# Mutating a minibinder against a dinoflagellate phosphatase

The target was an inositol polyphosphate-related phosphatase domain-containing protein from Dinophyceae, or possibly one domain of it.

Target sequence: MWPLFEEAAIHFPPTYKFDAHTARYDSSKKQRVPSWTDRILWKRDPHIRPVAYHSVEGMQCSDHRPIFAQFEVQVDLSNWEGPDEDVPDSRRCWSSS

Starting binder: QLRVTLDIWLFPDGRVIVLGTIPNRPISRSERERFRYAIFRTVRKIPADPNRRDRRKSSHFLSKNNMTMTLRRYPAGAADADADADAQ

Backbone model:
């Protein structure tokens, strides 16, 4: 069942739902219960080791806080074959922002 | 083998930024370009819906090493405390 995906321990407060531009959770009539709606998981792999997992509490312009994860990854470049690998074409699919 | 540090940010609007750092040796321009092929698909916020199954997206990074990373956005409970089940 669980060889599929892992998640690091969550040691940060719920990332949703804030009143924007404040540190206060939802004060509207809904009074939404704070929750961790945004998550980062990885497929279990002996070459992937989690290093960090936390919210970005200083970015308050939204009703969500951003989240951050850091991994250490072992990569074998000796088998690199050029453009016919499964890596998606960077011209079509990528945003650095 | 090369050890890479990946930093991943998931922003509220669904944008994902991935930065790779090679801490243990200089790398060539060609190697740096190969690390720029990383893709993460953002799991959009899904409204609570009893007939909708939680769908997860997967992303494939550095496919030569058969490595996969997935970003997930779980639905917030609209009138439901079940979203707090992950709070430990």
């Amino acid at each position: 069942m669980w060889p599929l995906f892992e998640e690091a321990a969550i040691h940060f407060p719920p990332t949703y739902k804030f009143d924007a531009h404040t540190a206060r959770y939802d004060s509207s009539k809904k009074q939404r219960v704070p929750s961790w709606t945004d998550r980062i998981l990885w497929k279990r792999d002996p070459h992937i080791r989690p290093v960090a997992y936390h919210s970005v509490e200083g970015m308050q312009c939204s009703d969500h806080r951003p989240i951050f994860a850091q991994f250490e990854v072992q990569v074998d470049l000796s088998n690199w074959e050029g453009p016919d690998e499964d890596v998606p074409d960077s011209r079509r699919c990528w945003s650095s922002s | 083998q090369l050890r890479v540090t990946l930093d991943i940010w998931l922003f509220p609007d669904g944008r994902v930024i991935v930065l790779g750092t090679i801490p243990n040796r200089p790398i060539s321009r060609s190697e740096r370009e190969r690390f720029r092929y990383a893709i993460f698909r953002t799991v959009r916020k899904i409204p609570a819906d009893p007939n909708r199954r939680d769908r997860r997206k997967s992303s494939h990074f550095l496919s030569k090493n058969n490595m996969t990373m997935t970003l997930r956005r779980y639905p917030a409970g609209a009138a439901d405390a079940d979203a707090d089940a992950d709070a430990q």

All structures and binding effects here were computed, and none should be taken as an experimental finding.

## Trial 1: L62Q and R72T

Binder Leu62, in strand 4, had no stable target contact. Arg72, in strand 5, made a backbone hydrogen bond to target Arg39 and lay against Leu41. On a quick pass, the pair seemed binding-neutral in the model, so the starting design remained the reference, meaning the best design so far.

The binder shifted, and Thr72 kept the backbone bond but not the Leu41 contact, while Gln62 stayed unengaged. The long arginine side chain was apparently dispensable.

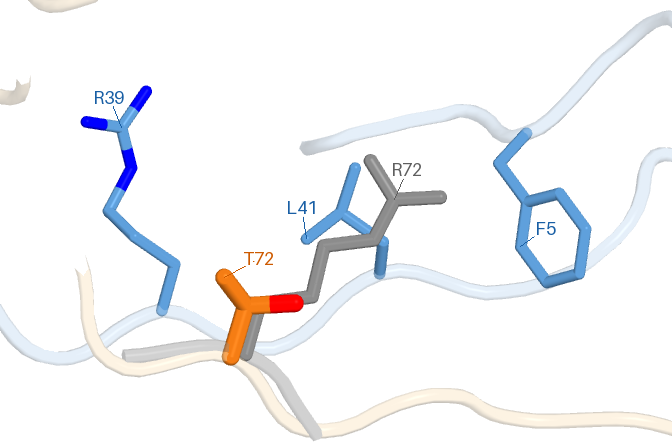
R72T beside target Phe5, Arg39 and Leu41, with the old side chain gray, the new one orange and target residues blue. The close-ups each come from a single predicted structure, whose polar contacts are dashed; the text counts only contacts that most of the models share.

## Trial 2: I39A and T70Y

Ile39, in the binder's helix, touched target Trp94. Thr70, in strand 5, touched target Phe5 and paired its backbone with Leu41. The variant's predicted affinity was about the same as the reference's, and it was not kept.

The binder moved, and neither new residue held a contact. Even the backbone bond to Leu41 went, suggesting that this stretch of strand 5 contributed little.

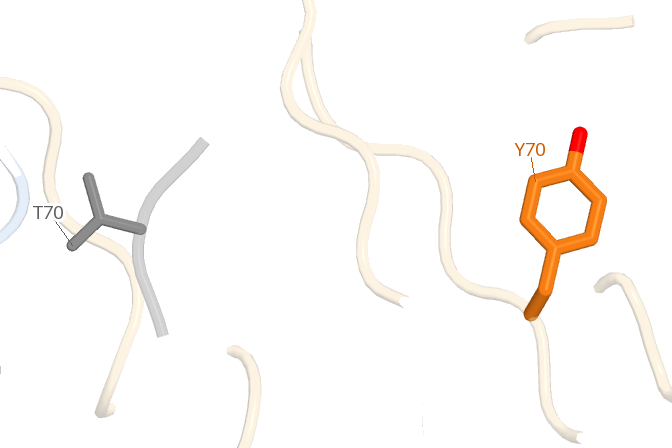
T70Y, with the old binder laid onto the new pose and no target residue near enough to draw.

## Trial 3: D7P and L10N

Both positions lay in binder strand 1. Asp7 touched target Phe68 and hydrogen-bonded to Gln70, while Leu10 touched Asp38 and Ile67 and paired backbones with the latter. With these mutations, predicted association deteriorated sharply, and they were dropped.

The variant could not be placed reliably on the target. Proline lacks a backbone NH and distorts strands, and asparagine is a poor substitute for a hydrophobic contact, so either could have disrupted the pairing.

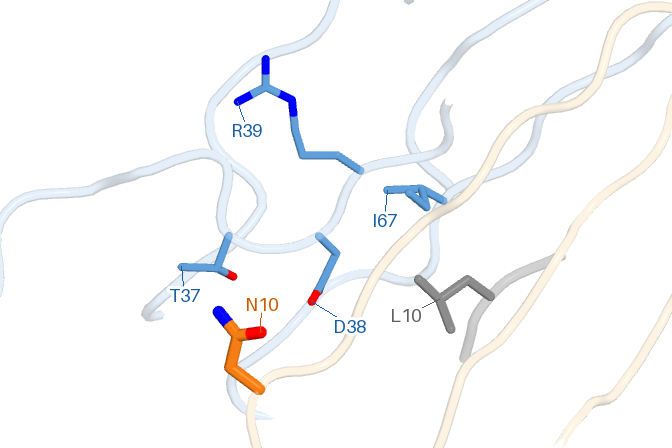
L10N, with the variant laid onto the earlier pose, near target Thr37, Asp38, Arg39 and Ile67.

## Trial 4: R15S and D86E

Binder Arg15, in strand 2, had no regular target partner, while Asp86 in the tail formed a salt bridge with target Arg39. The model suggested that the mutations left binding about equally potent, so the reference stood.

Neither new residue engaged the target as the binder repositioned. The bridge vanished even though the negative charge was conserved, so it was probably not an important anchor.

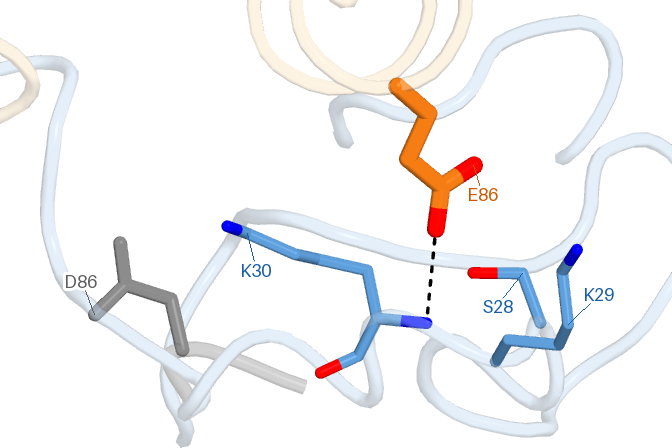
D86E near target Ser28, Lys29 and Lys30, with the old binder laid onto the new pose.

## Trial 5: P12L and R72K

Binder Pro12, just past strand 1, nestled against target Ser62, His64 and Pro66. Arg72 contacted target Arg39 and Leu41. Introducing the pair greatly decreased predicted affinity, and it was discarded.

No trustworthy binding arrangement emerged. Since position 72 had accepted threonine, P12L was the likelier culprit, although it was never tested alone. Proline's compact, rigid ring may have both shaped the turn and fitted the target loop.

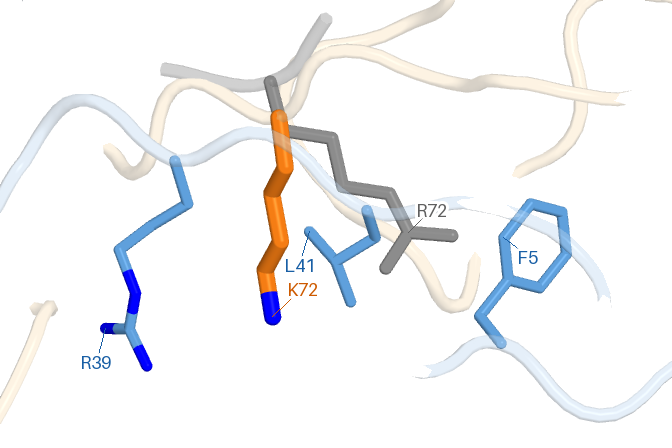
R72K alongside target Phe5, Arg39 and Leu41.

## Trial 6: D13S and I17R

Neither binder Asp13, in a loop, nor Ile17, in strand 2, consistently touched the target. At first look, the mutations were neutral for predicted binding, and the reference was retained.

The new residues also stayed out of contact. The binder settled differently and lost a few interactions, including Asp7 with target Phe68, without evident cost.

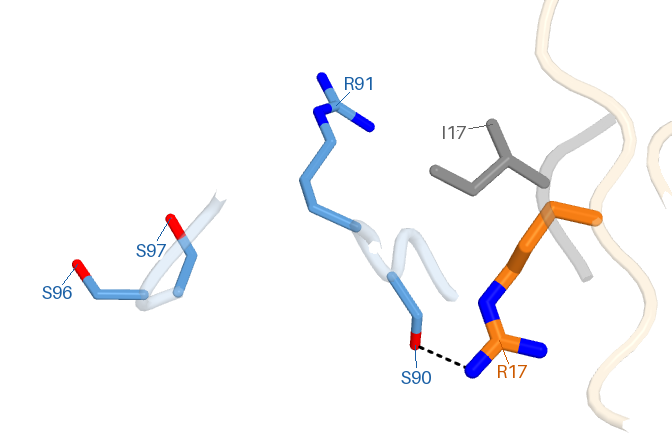
I17R with target Ser90, Arg91, Ser96 and Ser97.

## Trial 7: E31P and Y37F

In the binder's helix, Glu31 rested on target Leu77 and Tyr37 on Trp80. Computed affinity appeared to match the reference's, and neither mutation was carried forward.

Both contacts disappeared as the binder moved, as did those of binder Arg34 and Lys64 with Trp80. That target tryptophan therefore looked like an optional partner.

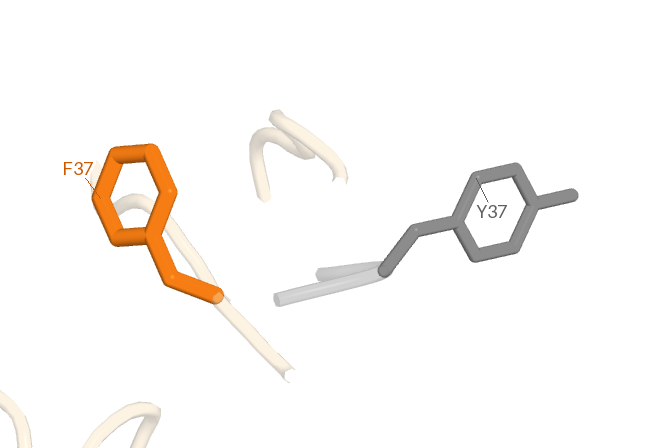
Y37F, with the old binder laid onto the new pose and no target residue within drawing range.

## Trial 8: I17Y and P47L

Binder Ile17, in strand 2, and Pro47, at the end of the helix, both lacked lasting target contacts. With these mutations, predicted association improved, and the variant became the reference.

Tyr17 remained unengaged, but Leu47 lay against target Phe5 and Leu41 and formed a backbone hydrogen bond with Leu41. These had been the partners of binder Thr70. The interface rearranged, with binder Met67 leaving target Ile48 and Val73, and Arg34 bonding to the backbone of target Leu77.

Replacing proline frees a backbone NH, and leucine suits a hydrophobic patch. P47L thus offered the more plausible explanation, though the pair was tested together.

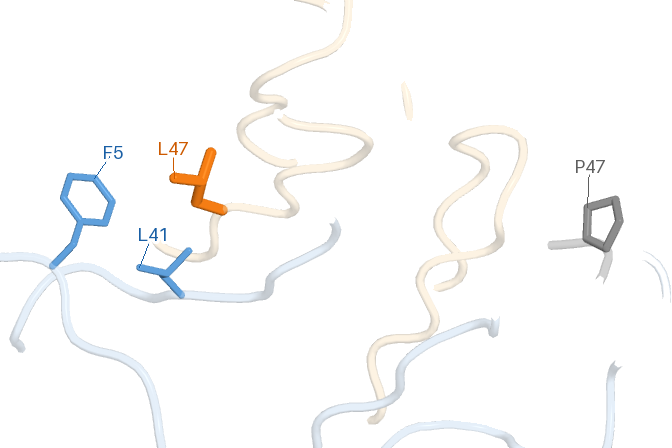
P47L next to target Phe5 and Leu41, with the old binder laid onto the new pose.

## Trial 9: F11Y and R34F

Binder Phe11, in strand 1, sat against target Met59 and Pro66. Arg34, in the helix, touched target Trp80 and bonded to the Leu77 backbone. The variant was predicted to bind about as potently as the reference and was set aside.

Tyr11 preserved the aromatic contacts. Phe34 gave up the hydrogen bond but spread across target Val75, Asp76, Leu77 and Trp80. That broader coverage may have been offset by the missing bond and by contacts lost along strand 1.

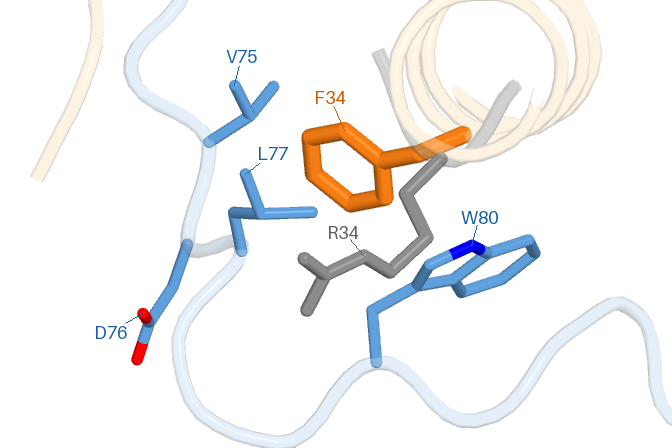
R34F among target Val75, Asp76, Leu77 and Trp80.

## Trial 10: N51R and R53N

In the loop after the binder's helix, Asn51 made a backbone hydrogen bond to target Asp38, and Arg53 hydrogen-bonded to Tyr16. Introducing the swap left predicted affinity essentially unchanged, and it was not adopted.

The binder shifted and both bonds went. Polar contacts on loops compete with water, which may explain their small value here.

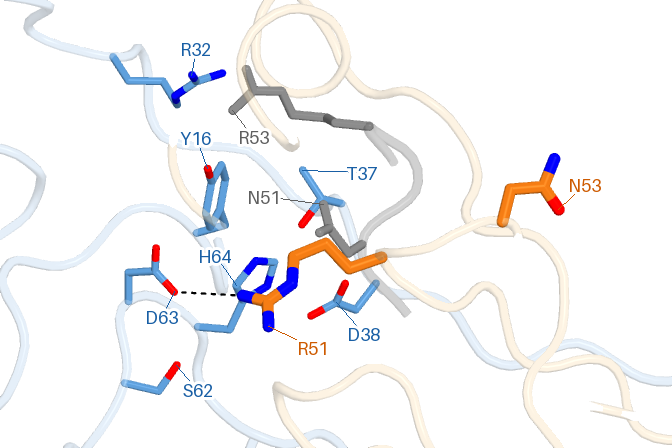
N51R and R53N near target residues including Tyr16, Arg32, Asp38 and His64.

## Trial 11: K45N and R53M

Binder Lys45, late in the helix, paired backbones with target Lys43, touched Lys43 and Ile48, and formed a salt bridge with Asp45. Arg53 bonded to target Tyr16. A quick read of the prediction showed little effect on binding, so the reference stayed.

Asn45 kept its interactions with Lys43 but lost the others, and Met53 found no partner. The salt bridge seemed expendable, as did the Tyr16 bond once again.

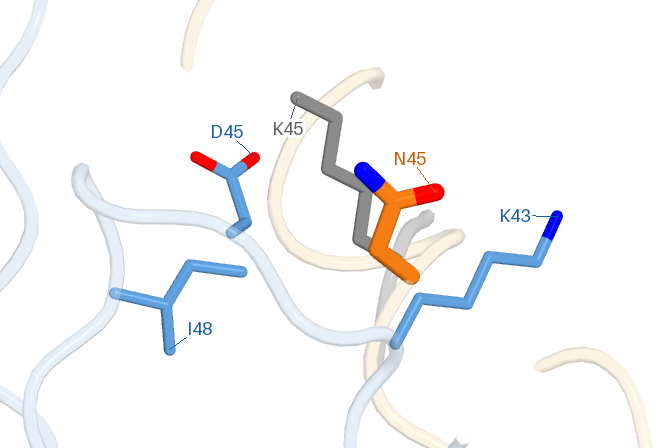
K45N facing target Lys43, Asp45 and Ile48.

## Trial 12: Y37L and I46E

In the binder's helix, Tyr37 touched target Trp80 and Pro83, and Ile46 touched Phe71. The variant's modelled affinity was lower than the reference's, and it was rejected.

In the altered complex, Leu37 retained only Trp80. Glu46 left Phe71, touched target Ile48 and came close to the like-charged Asp45. Trading a hydrophobic contact for charge repulsion was the likely problem, although Y37L could have contributed.

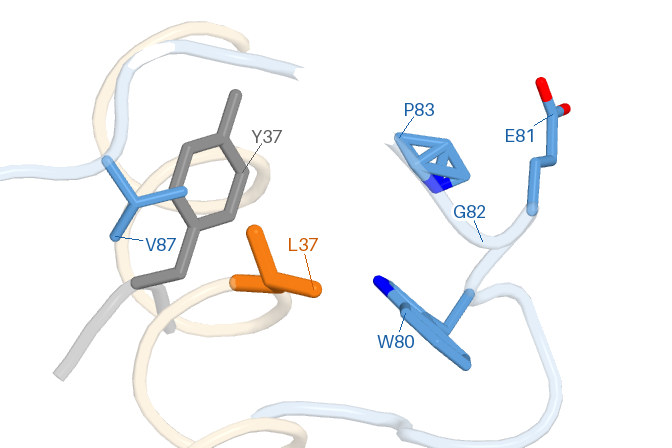
Y37L with target Trp80, Glu81, Gly82, Pro83 and Val87.

## Trial 13: T5I and P23K

Binder Thr5, in strand 1, touched target Gln70, while the loop residue Pro23 had no persistent contact. With this pair, association improved in the model, making it the new reference.

Ile5 reached both Gln70 and Glu72, while Lys23 stayed unengaged. As the binder readjusted, its Ile46 gained target Trp42, and its Ala48 and Pro50 met Phe5. Isoleucine favors strands and may have covered the nonpolar stems of those polar target side chains, but an indirect effect of P23K could not be excluded.

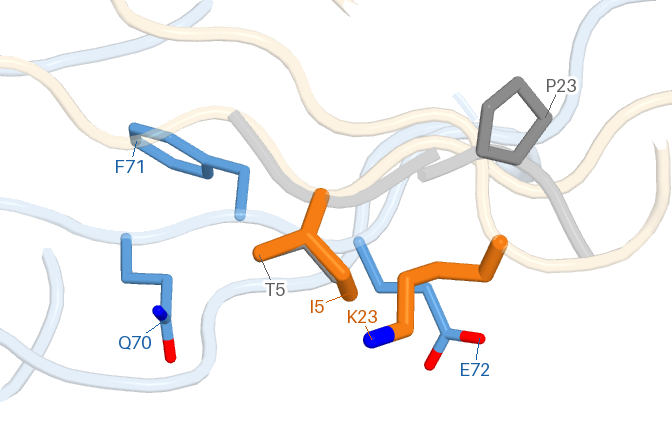
T5I and P23K, shown with target Gln70, Phe71 and Glu72.

## Trial 14: Y17I and P26R

Binder Tyr17 and the loop residue Pro26 had no dependable target contacts. The mutations were predicted to leave the binder about as potent as the reference, which stayed in place.

Neither replacement engaged the target. Restoring Ile17 without apparent penalty supported the inference that P47L had driven the gain in trial 8.

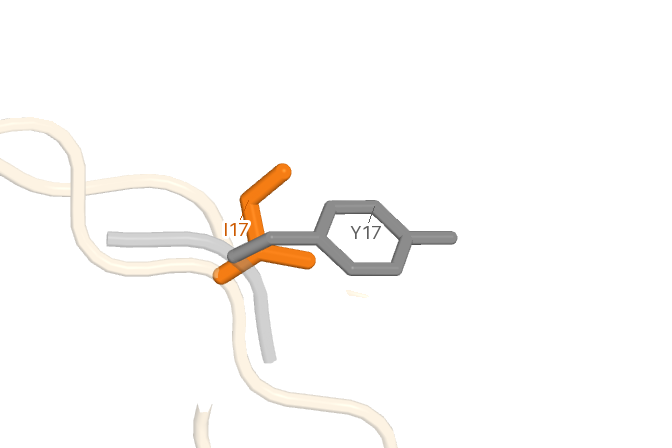
Y17I, with no target residue close enough to show.

## Trial 15: L2Y and D7W

In binder strand 1, Leu2 paired backbones with target Val75 and touched Leu77. Asp7 touched target Phe68 and hydrogen-bonded to Gln70. Introducing both aromatics decreased computed affinity, and they were not kept.

Tyr2 preserved its contacts, while Trp7 merely leaned on Gln70, losing the hydrogen bond and Phe68. The binder shifted, with Leu47 regaining target Phe5 and Leu41 but Ile46 losing Trp42. The lost bond or the added bulk might have been responsible.

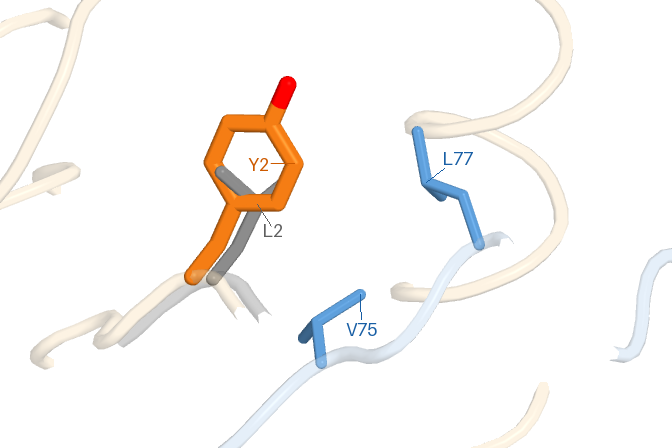
L2Y beside target Val75 and Leu77.

## Trial 16: I46T and Q88E

Binder Ile46 lay against target Trp42 and Phe71, whereas the terminal Gln88 had no stable partner. Even at a glance, the pair hurt predicted binding badly, and it was dropped.

Glu88 remained free. In the shifted complex, Thr46 kept Trp42 and touched target Ile48 but lost Phe71. A smaller, more polar side chain probably served this aromatic patch poorly, though the contacts did not fully explain so large a drop.

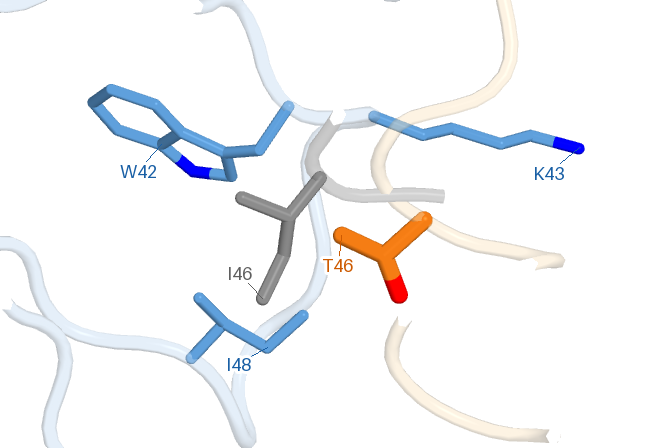
I46T near target Trp42, Lys43 and Ile48, with the old binder laid onto the new pose.

## Trial 17: Q1W and I46N

Binder Gln1 only grazed target Gln74, Val75 and Asp76, while Ile46 contacted Trp42 and Phe71. The variant's predicted affinity fell below the reference's, so it was discarded.

The binder moved, and Trp1 settled against the same residues plus target His47. Asn46 bonded to the Lys43 backbone and touched Ile48, but left both aromatics. Every polar replacement at position 46 had now lost Phe71 and accompanied weaker predicted binding. Each had a different companion mutation, which pointed to Ile46 as the common factor.

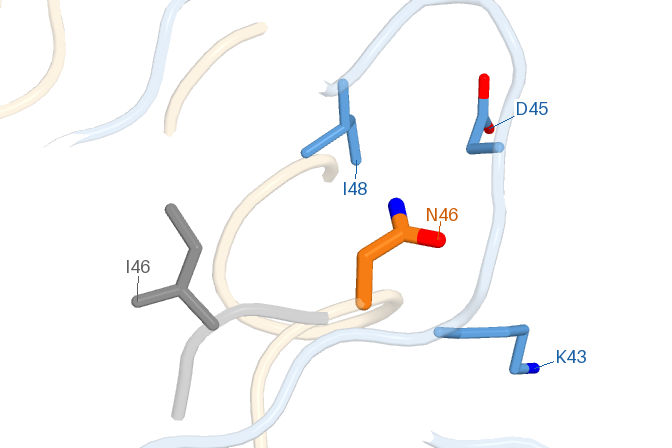
I46N near target Lys43, Asp45 and Ile48, with the old binder laid onto the new pose.

## Trial 18: L6F and E31Y

Binder Leu6, in strand 1, paired backbones with target Phe71 and touched Val73. Glu31, in the helix, touched target Leu77. With these mutations, modelled association deteriorated severely, and the reference stood.

Both new residues kept the old partners, so their own contacts did not explain the result. The binder shifted, however, losing Arg34's bond to target Leu77 and the Ala48 and Pro50 contacts with Phe5. Position 31 had tolerated proline earlier, so crowding by Phe6 was one possibility, but tyrosine's bulk could also have mattered.

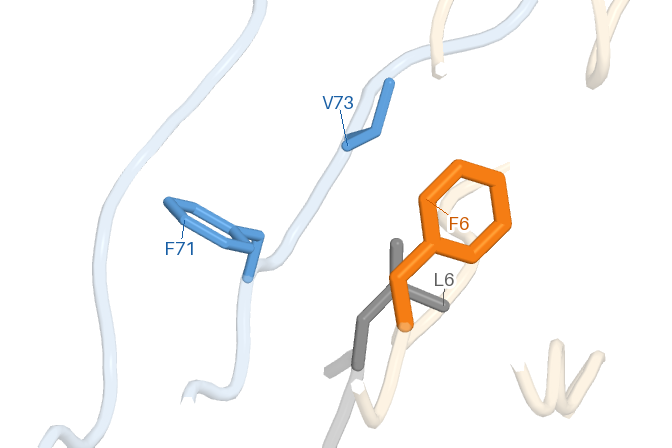
L6F against target Phe71 and Val73.

## Trial 19: I8L and R44V

Binder Ile8, in strand 1, paired backbones with target Ala69 and touched Phe71. Arg44, in the helix, just brushed target Asp86. Predicted binding potency was about equal to the reference's, and the variant was not adopted.

Leu8 preserved both interactions, consistent with its similar size and hydrophobicity. Val44 had no target contact, but there had been little to lose.

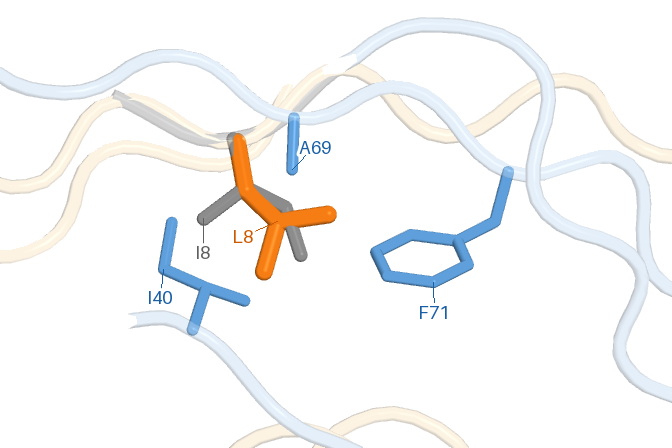
I8L with target Ile40, Ala69 and Phe71.

## The best design and what the target favored

The best design came from trial 13 and carried T5I, I17Y, P23K and P47L. It was predicted to bind far better than the starting binder, with a confidently modelled interface.

Final binder: QLRVILDIWLFPDGRVYVLGTIKNRPISRSERERFRYAIFRTVRKILADPNRRDRRKSSHFLSKNNMTMTLRRYPAGAADADADADAQ

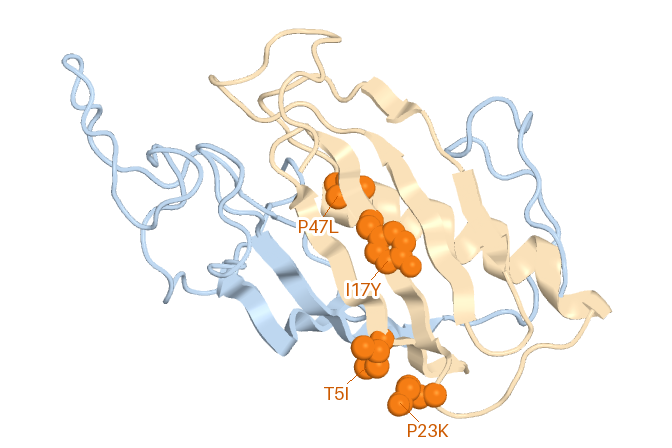
The whole final complex, with the target pale blue, the binder pale orange and side chains differing from the start as orange spheres.

The predictions favored a binder strand running along target Ile67 to Val75, with backbone bonds from binder positions 2, 4, 6, 8 and 10. The preferred side chains were moderately sized and hydrophobic: isoleucine at 5, leucine at 6 and 10, and either at 8. Asp7 supplied a hydrogen bond to target Gln70, position 11 accepted phenylalanine or tyrosine against Met59 and Pro66, and Pro12 fitted the adjoining target loop.

The other apparent anchor was the end of the binder's helix. The predictions favored hydrophobic Ile46 against target Trp42 and Phe71, and leucine over proline at 47. Leu47 no longer held a steady contact in the final complex, so its value may have lain in letting neighboring Ala48 and Pro50 reach target Phe5. Several loop hydrogen bonds, salt bridges and contacts with target Trp80 seemed optional.

With the caveat that mutations always came in pairs, the predictions argued against polar or acidic residues at binder position 46, proline or asparagine in the pairing strand, replacing Pro12, and added aromatic bulk at positions 2, 6 and 7.